Client: The target is a bacterial DUF1844 domain-containing protein.

Target sequence: MSENNQKSEALFMQLVLTFQMAAWQQMGKIKNPLTDKVERDLYQAQYSIDILEMLRSKTAGNLNDNEKQFLNKILSELQLNYIDEMSKEKKEREQKKETVKEEQGAEVKEEEKETAVKEKDEKNQEEKPKKSQKTGGEKSRRKSSKK

Starting minibinder sequence: SLEELERRIRVLDRLMEIVRMQMRTVKEFFEEASREKGEDLSGKMEVYLSVFEEKEGAYRRAEEEVIREYRRASQ

The predicted pose of the binder on its target:
Amino acid sequence: MSENNQKSEALFMQLVLTFQMAAWQQMGKIKNPLTDKVERDLYQAQYSIDILEMLRSKTAGNLNDNEKQFLNKILSELQLNYIDEMSKEKKEREQKKETVKEEQGAEVKEEEKETAVKEKDEKNQEEKPKKSQKTGGEKSRRKSSKK
Amino acid sequence: SLEELERRIRVLDRLMEIVRMQMRTVKEFFEEASREKGEDLSGKMEVYLSVFEEKEGAYRRAEEEVIREYRRASQ
């Protein structure tokens, strides 16, 4: 009765979290358990998010408040992080284009986007610290050597 | 082979870590809901977490079995 309903709700949350963890891993936020590497594949991350959106659509009208709020919260967080990772990947591509353009400088026509070569894959400041450290400014917590 | 057994142990360790991360997310959800509603939801939260604890326990038992098999094969 109520215990069975609570178990069903917990299983629903577990199902949602399975795809959340997949998306998190595919965004480069955690290691892939099979390869033991941090890898980014935003196409696959979007696919994982699309599955959760489909789940929300197919279950519309059949979720209790906890299930609905949990799914909505997870999806909202995933989509925000996905957009952020897309922006990082775009910047990385633009910096790479700028480097290639400079090496082919003999080819006169270039309208470069200012960037510099930096091998920074995971050295993003989003490297998770702790408390949402979206540095609102600089309160003396510069990631690199500030400490 | 010993290599295959080692790989299974590592995968099981990673799966348990994933379950623990999922439990933390569920815990945070109920703690936030408790603050928003002004209600103590810890009893309900523990019921939900027990489902995840059961899954983690199953992984742990499977890993213990693989470890025993590894030890026998490596003697």
């Amino acid at each position: 009765m109520s215990e069975n309903n609570q178990k069903s709700e917990a299983l629903f949350m577990q199902l949602v979290l399975t795809f959340q963890m997949a998306a998190w891993q595919q965004m480069g936020k955690i290691k892939n358990p099979l390869t033991d590497k941090v890898e980014r594949d935003l196409y696959q991350a979007q696919y994982s998010i699309d599955i959760l959106e489909m789940l929300r659509s197919k279950t519309a009208g059949n979720l209790n408040d906890n299930e609905k709020q949990f799914l909505n919260k997870i999806l909202s967080e995933l989509q925000l992080n996905y957009i952020d990772e897309m922006s990082k990947e775009k910047k990385e591509r633009e910096q790479k284009k700028e480097t290639v353009k400079e090496e082919q400088g003999a080819e006169v026509k270039e309208e470069e986007k200012e960037t510099a070569v930096k091998e920074k894959d995971e050295k993003n400041q989003e490297e998770k610290p702790k408390k949402s450290q979206k540095t609102g400014g600089e309160k003396s917590r510069r990631k690199s050597s500030k400490k | 082979s010993l290599e295959e057994l080692e790989r299974r142990i590592r995968v099981l360790d990673r799966l348990m870590e994933i379950v623990r991360m999922q439990m933390r997310t569920v815990k945070e959800f109920f703690e936030e809901a408790s603050r928003e509603k002004g209600e103590d939801l810890s009893g309900k939260m523990e019921v939900y977490l027990s489902v995840f604890e059961e899954k983690e326990g199953a992984y742990r038992r499977a890993e213990e079995e693989v470890i025993r098999e590894y030890r026998r094969a490596s003697q």

Consultant: All structures and outcomes here are computed predictions, with no binding measurements behind them.

Client: Do valine in place of the binder's Gln22 and leucine in place of its Val47 compromise recognition of the target?

Consultant: Yes, predicted recognition is compromised. The mutations sit in the binder's first and second helices, respectively. Neither this variant nor the starting design docks convincingly, so contacts cannot explain the decline.

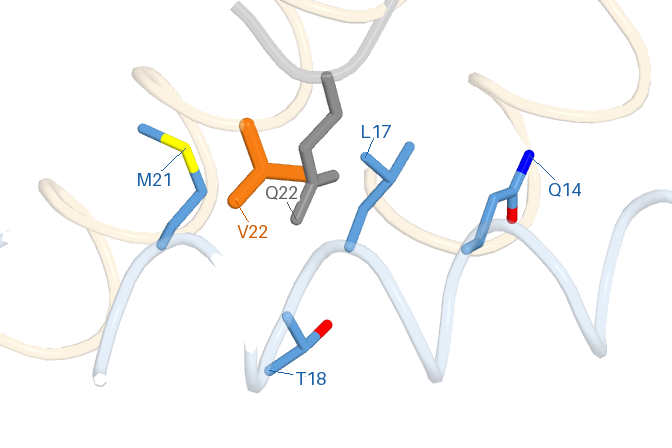
Valine in place of binder Gln22 near target Gln14, Leu17, Thr18 and Met21, with the old side chain gray, the new one orange and target residues blue. These views use one predicted model apiece and draw its polar contacts as dashes; the discussion ignores those that don't recur across predictions.

Client: Is threonine in place of Glu32 likely to make the binder stickier?

Consultant: No, predicted binding is about unchanged. Removing this charge from the first helix leaves the docking uncertain, and the starting design remains the running best.

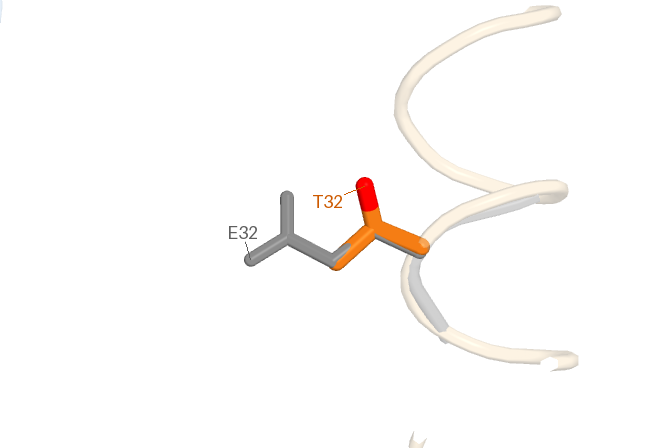
Threonine in place of binder Glu32, with no target residue close enough to draw.

Client: My colleague thinks a binder with asparagine in place of Glu32 and phenylalanine in place of Tyr48 binds more poorly than the running best. Is that true?

Consultant: Yes, the prediction agrees. The first helix loses a charge and the second a hydroxyl, but without a reliable pose I cannot say which matters.

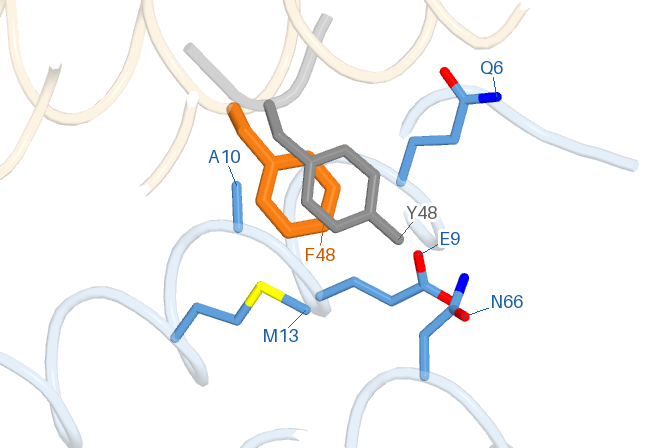
Phenylalanine in place of binder Tyr48, near target Gln6, Glu9, Ala10, Met13 and Asn66.

Client: Does leucine in place of the binder's Gln22 compromise recognition?

Consultant: Yes, predicted recognition suffers. There are still no trustworthy contacts, but this lone mutation suggests that a purely hydrophobic side chain suits position 22 poorly.

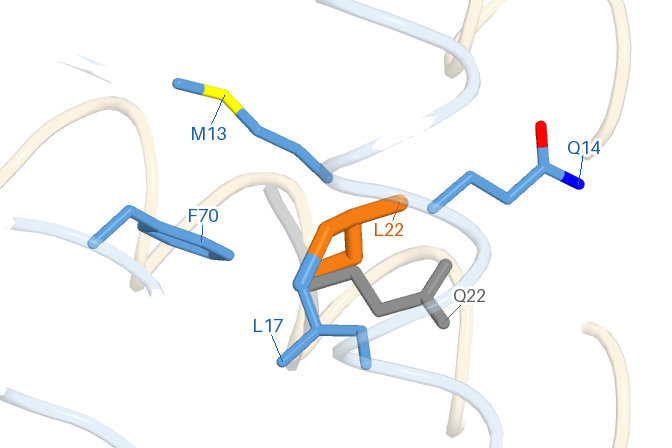
Leucine in place of binder Gln22, near target Met13, Gln14, Leu17 and Phe70.

Client: Are glutamate in place of Lys44 and methionine in place of Phe52 likely to make the binder stickier?

Consultant: No, it is predicted to be less sticky. The second helix has a charge reversed and an aromatic ring removed. Docking remains unresolved, and neither mutation can be blamed alone.

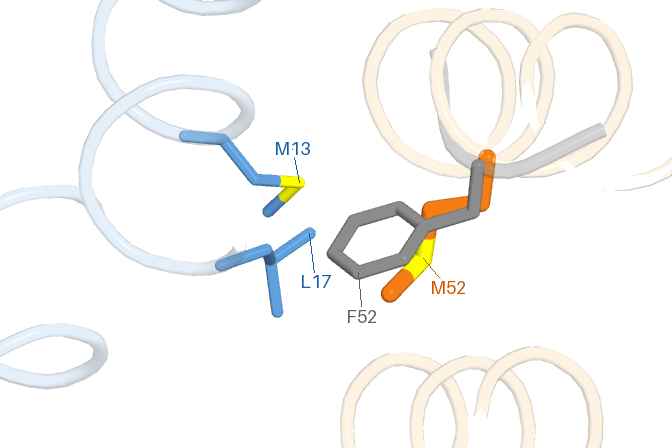
Methionine in place of binder Phe52, near target Met13 and Leu17.

Client: Does the binder with glutamate in place of Met21 and methionine in place of Phe29 bind more poorly, as my colleague suspects?

Consultant: Yes, binding is predicted to weaken. Both mutations alter hydrophobic residues of the first helix, which might cost packing, though no dependable pose shows this. We keep the starting design.

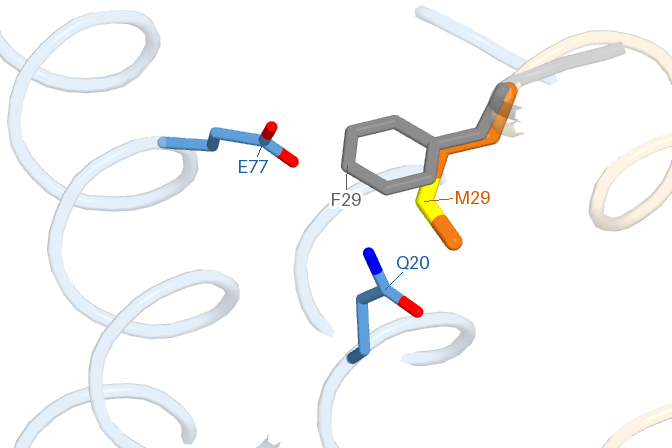
Methionine in place of binder Phe29, near target Gln20 and Glu77.

Client: Does glutamate in place of the binder's Gln22 compromise recognition?

Consultant: No, predicted recognition improves, and a credible pose emerges. Glu22 lies against Leu17 and Met21 on a target helix. Its carbon stem may supply packing while its charged tip stays hydrated, something leucine and valine cannot offer, although the contacts do not explain its advantage over glutamine. This becomes the running best.

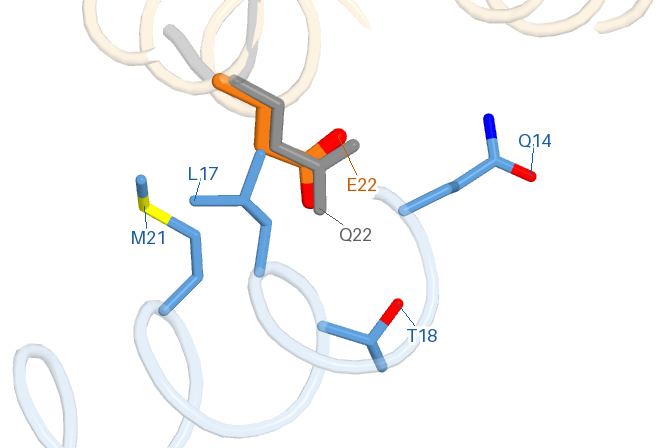
Glutamate in place of binder Gln22, near target Gln14, Leu17, Thr18 and Met21.

Client: Is threonine in place of Tyr48 likely to make the binder stickier?

Consultant: Yes, it is predicted to be stickier. Tyrosine touches target Gln6, Glu9, Ala10 and Met13 and hydrogen-bonds to Glu9, whereas threonine touches only Ala10. Elsewhere, binder Lys37 gains a hydrogen bond to target Asn66. Perhaps the smaller side chain lets the helices settle together better. Thr48 is carried forward.

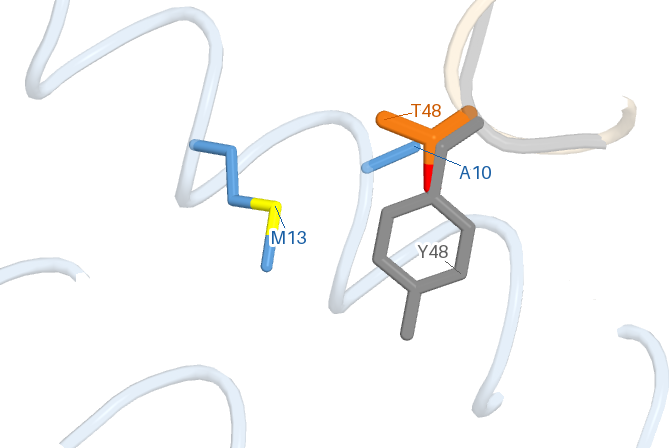
Threonine in place of binder Tyr48, near target Ala10 and Met13.

Client: My colleague expects poorer binding with glutamine in place of the binder's Arg20. What is your opinion?

Consultant: No, predicted binding is comparable. Neither side chain at this first-helix position makes lasting contact with the target, so the charge seems dispensable. Arg20 stays.

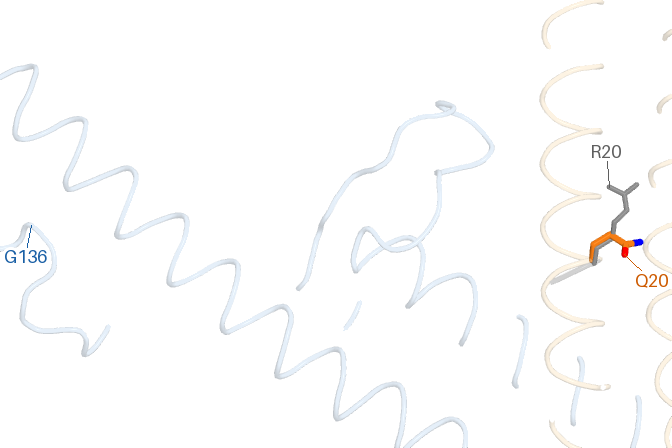
Glutamine in place of binder Arg20, with target Gly136.

Client: Does tyrosine in place of the binder's Lys44 compromise recognition?

Consultant: Yes, predicted recognition is severely compromised. Lysine only grazes target Glu9 and Asn66, yet with tyrosine the docking loses its definition. A bulky, rigid ring may not fit where a flexible polar chain does. The mutation is dropped.

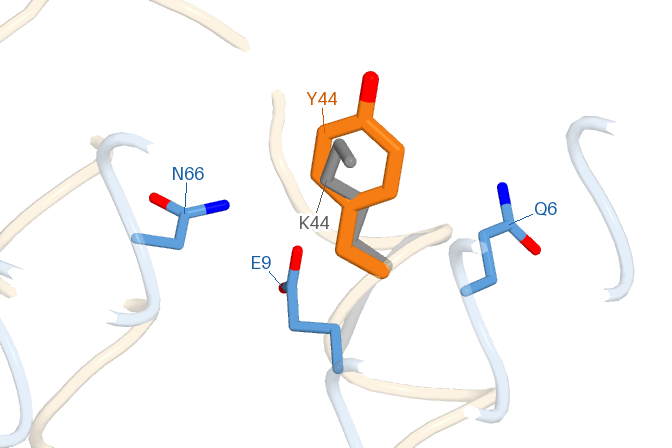
Tyrosine in place of binder Lys44, near target Gln6, Glu9 and Asn66.

Client: Are glutamate in place of Asp13 and methionine in place of Arg71 likely to make the binder stickier?

Consultant: No, predicted binding is much the same. These positions, one on each helix, do not steadily engage the target before or after. Neither mutation is kept.

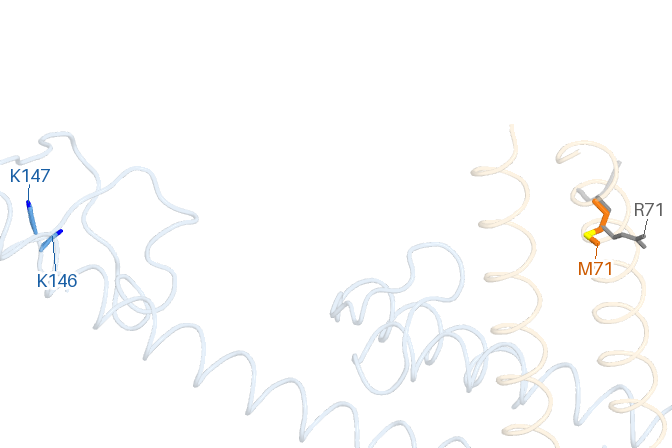
Methionine in place of binder Arg71, with target Lys146 and Lys147.

Client: Is my colleague correct that tyrosine in place of the binder's Leu15, with glutamine in place of its Lys44, gives poorer binding?

Consultant: No, the variant is predicted to bind more strongly. Like leucine, Tyr15 rests on Pro33 in a target loop, and aromatic rings often pair well with proline. Gln44, flexible and polar like lysine, still brushes target Glu9 and Asn66, and now Met1 and Gln6 too. I cannot divide the credit, and both mutations join the running best.

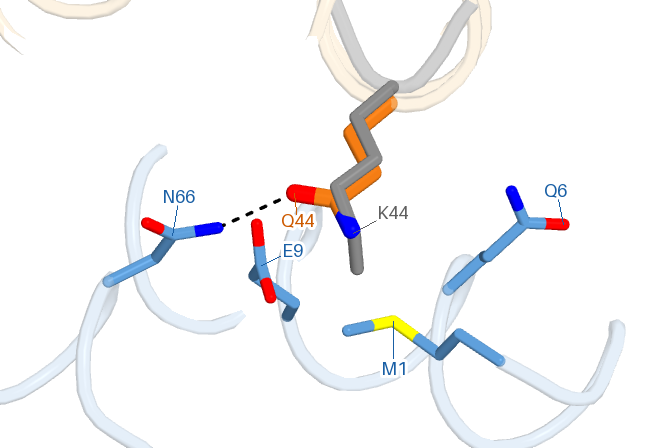
Glutamine in place of binder Lys44, near target Met1, Gln6, Glu9 and Asn66.

Client: Do glycine in place of the binder's Arg14 and glutamine in place of its Phe52 compromise recognition?

Consultant: No, predicted recognition improves. Glycine gives up arginine's salt bridge to target Asp36 and most of its contact with Pro33. On the second helix, Gln52 trades phenylalanine's packing against target Gln14 and Leu17 for a hydrogen bond to Gln14, while binder Val51 and Lys55 now pack against that same residue. A better fit around it may outweigh the lost bridge, though neither mutation is isolated. Both are kept.

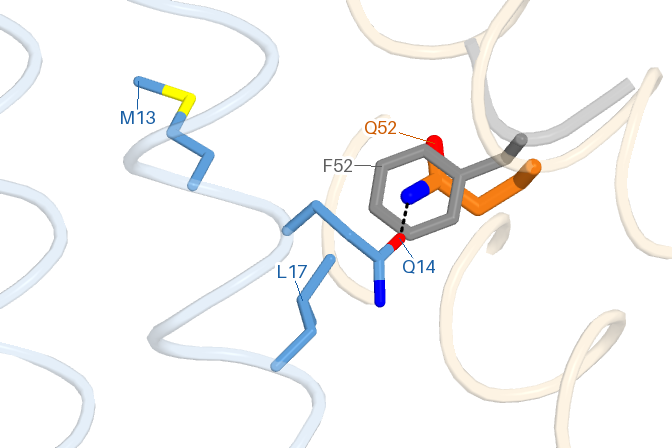
Glutamine in place of binder Phe52, near target Met13, Gln14 and Leu17.

Client: Is methionine in place of Tyr15 likely to make the binder stickier?

Consultant: No, predicted binding hardly moves. In the running best, Tyr15 now covers target Leu34 as well as Pro33. Methionine keeps only Pro33, suggesting that the extra reach matters little. Tyr15 stays.

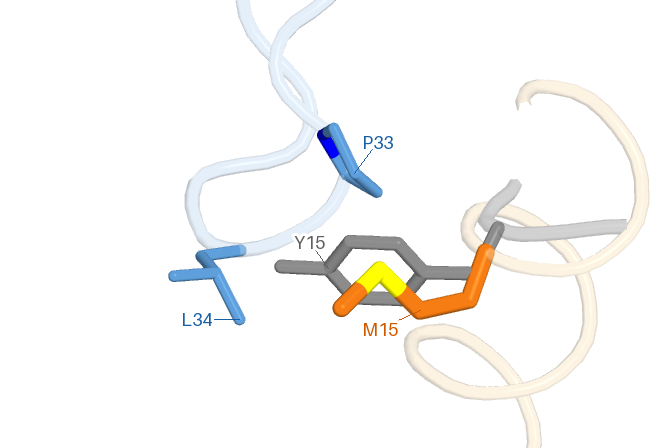
Methionine in place of binder Tyr15, near target Pro33 and Leu34.

Client: My colleague thinks valine in place of the binder's Tyr15 and valine in place of its Thr48 weaken binding. Do you agree?

Consultant: No, predicted binding is comparable. Val15 loses target Leu34 but retains Pro33. Val48, shaped much like threonine, touches target Ala10 and Met13 just as Thr48 now does, so size may count for more there than the hydroxyl. The running best stands.

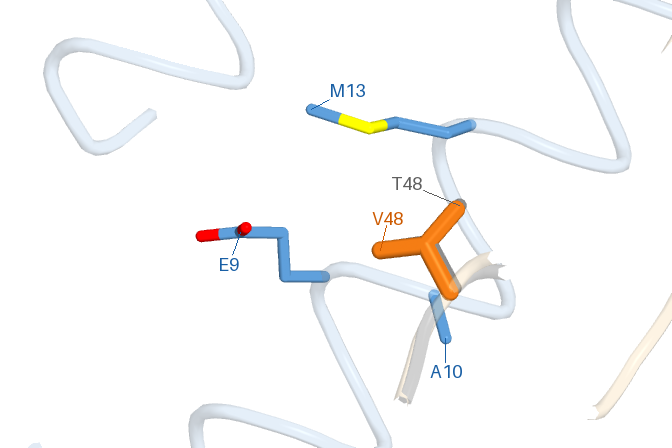
Valine in place of binder Thr48, near target Glu9, Ala10 and Met13.

Client: Does leucine in place of the binder's Lys37 compromise recognition?

Consultant: No, predicted recognition improves, and the mutation is kept. Lysine, on the first helix, forms a salt bridge with target Asp65 and a hydrogen bond to Asn66, while leucine makes no persistent target contact. However, binder Glu22 gains a hydrogen bond to target Gln14. A subtle repositioning may be responsible, as the local contacts do not explain the gain.

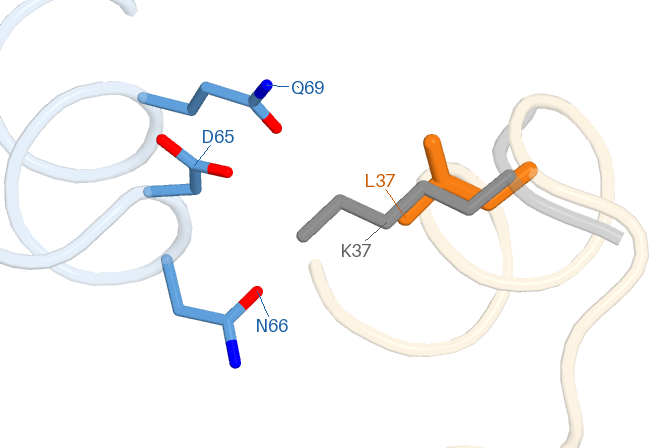
Leucine in place of binder Lys37, near target Asp65, Asn66 and Gln69.

Client: Which design is best overall?

Consultant: That last variant, which has a confidently modelled interface and is predicted to bind far better than the start. It carries Gly14, Tyr15, Glu22, Leu37, Gln44, Thr48 and Gln52.

Final sequence: SLEELERRIRVLDGYMEIVRMEMRTVKEFFEEASRELGEDLSGQMEVTLSVQEEKEGAYRRAEEEVIREYRRASQ

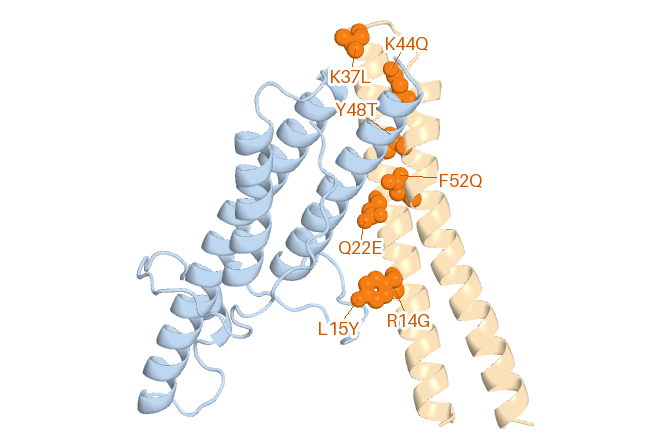
The final complex, with the target pale blue, the binder pale orange and side chains that differ from the start shown as orange spheres.

Client: What does this target want from a binder?

Consultant: The predictions favor a largely hydrophobic face with polar partners for target Gln14. On the binder's first helix, Val11, Tyr15, Ile18 and Met21 together cover the target's Met21 and its loop residues Ile30, Pro33 and Leu34. Binder Thr25, Phe29 and Phe30 meet a helical patch that includes target Met13, Leu17 and Phe70. On the second helix, binder Val47, Thr48, Val51 and Lys55 line up along target Gln6, Ala10, Met13 and Gln14. Most of these roles rest on modelled contacts alone.

Among the mutated binder positions, the predictions favor glutamate at 22 and, with less certainty, glutamine at 52, both hydrogen-bonding to target Gln14. They favor a small branched side chain at 48 and a flexible polar one at 44, such as glutamine or lysine. Position 15 accepts varied side chains that pack on target Pro33. They argue against leucine, and possibly valine, at 22, and against tyrosine at 48 and especially 44. Nor do they reward preserving every salt bridge, since predicted binding improves in variants that lose those at binder positions 14 and 37.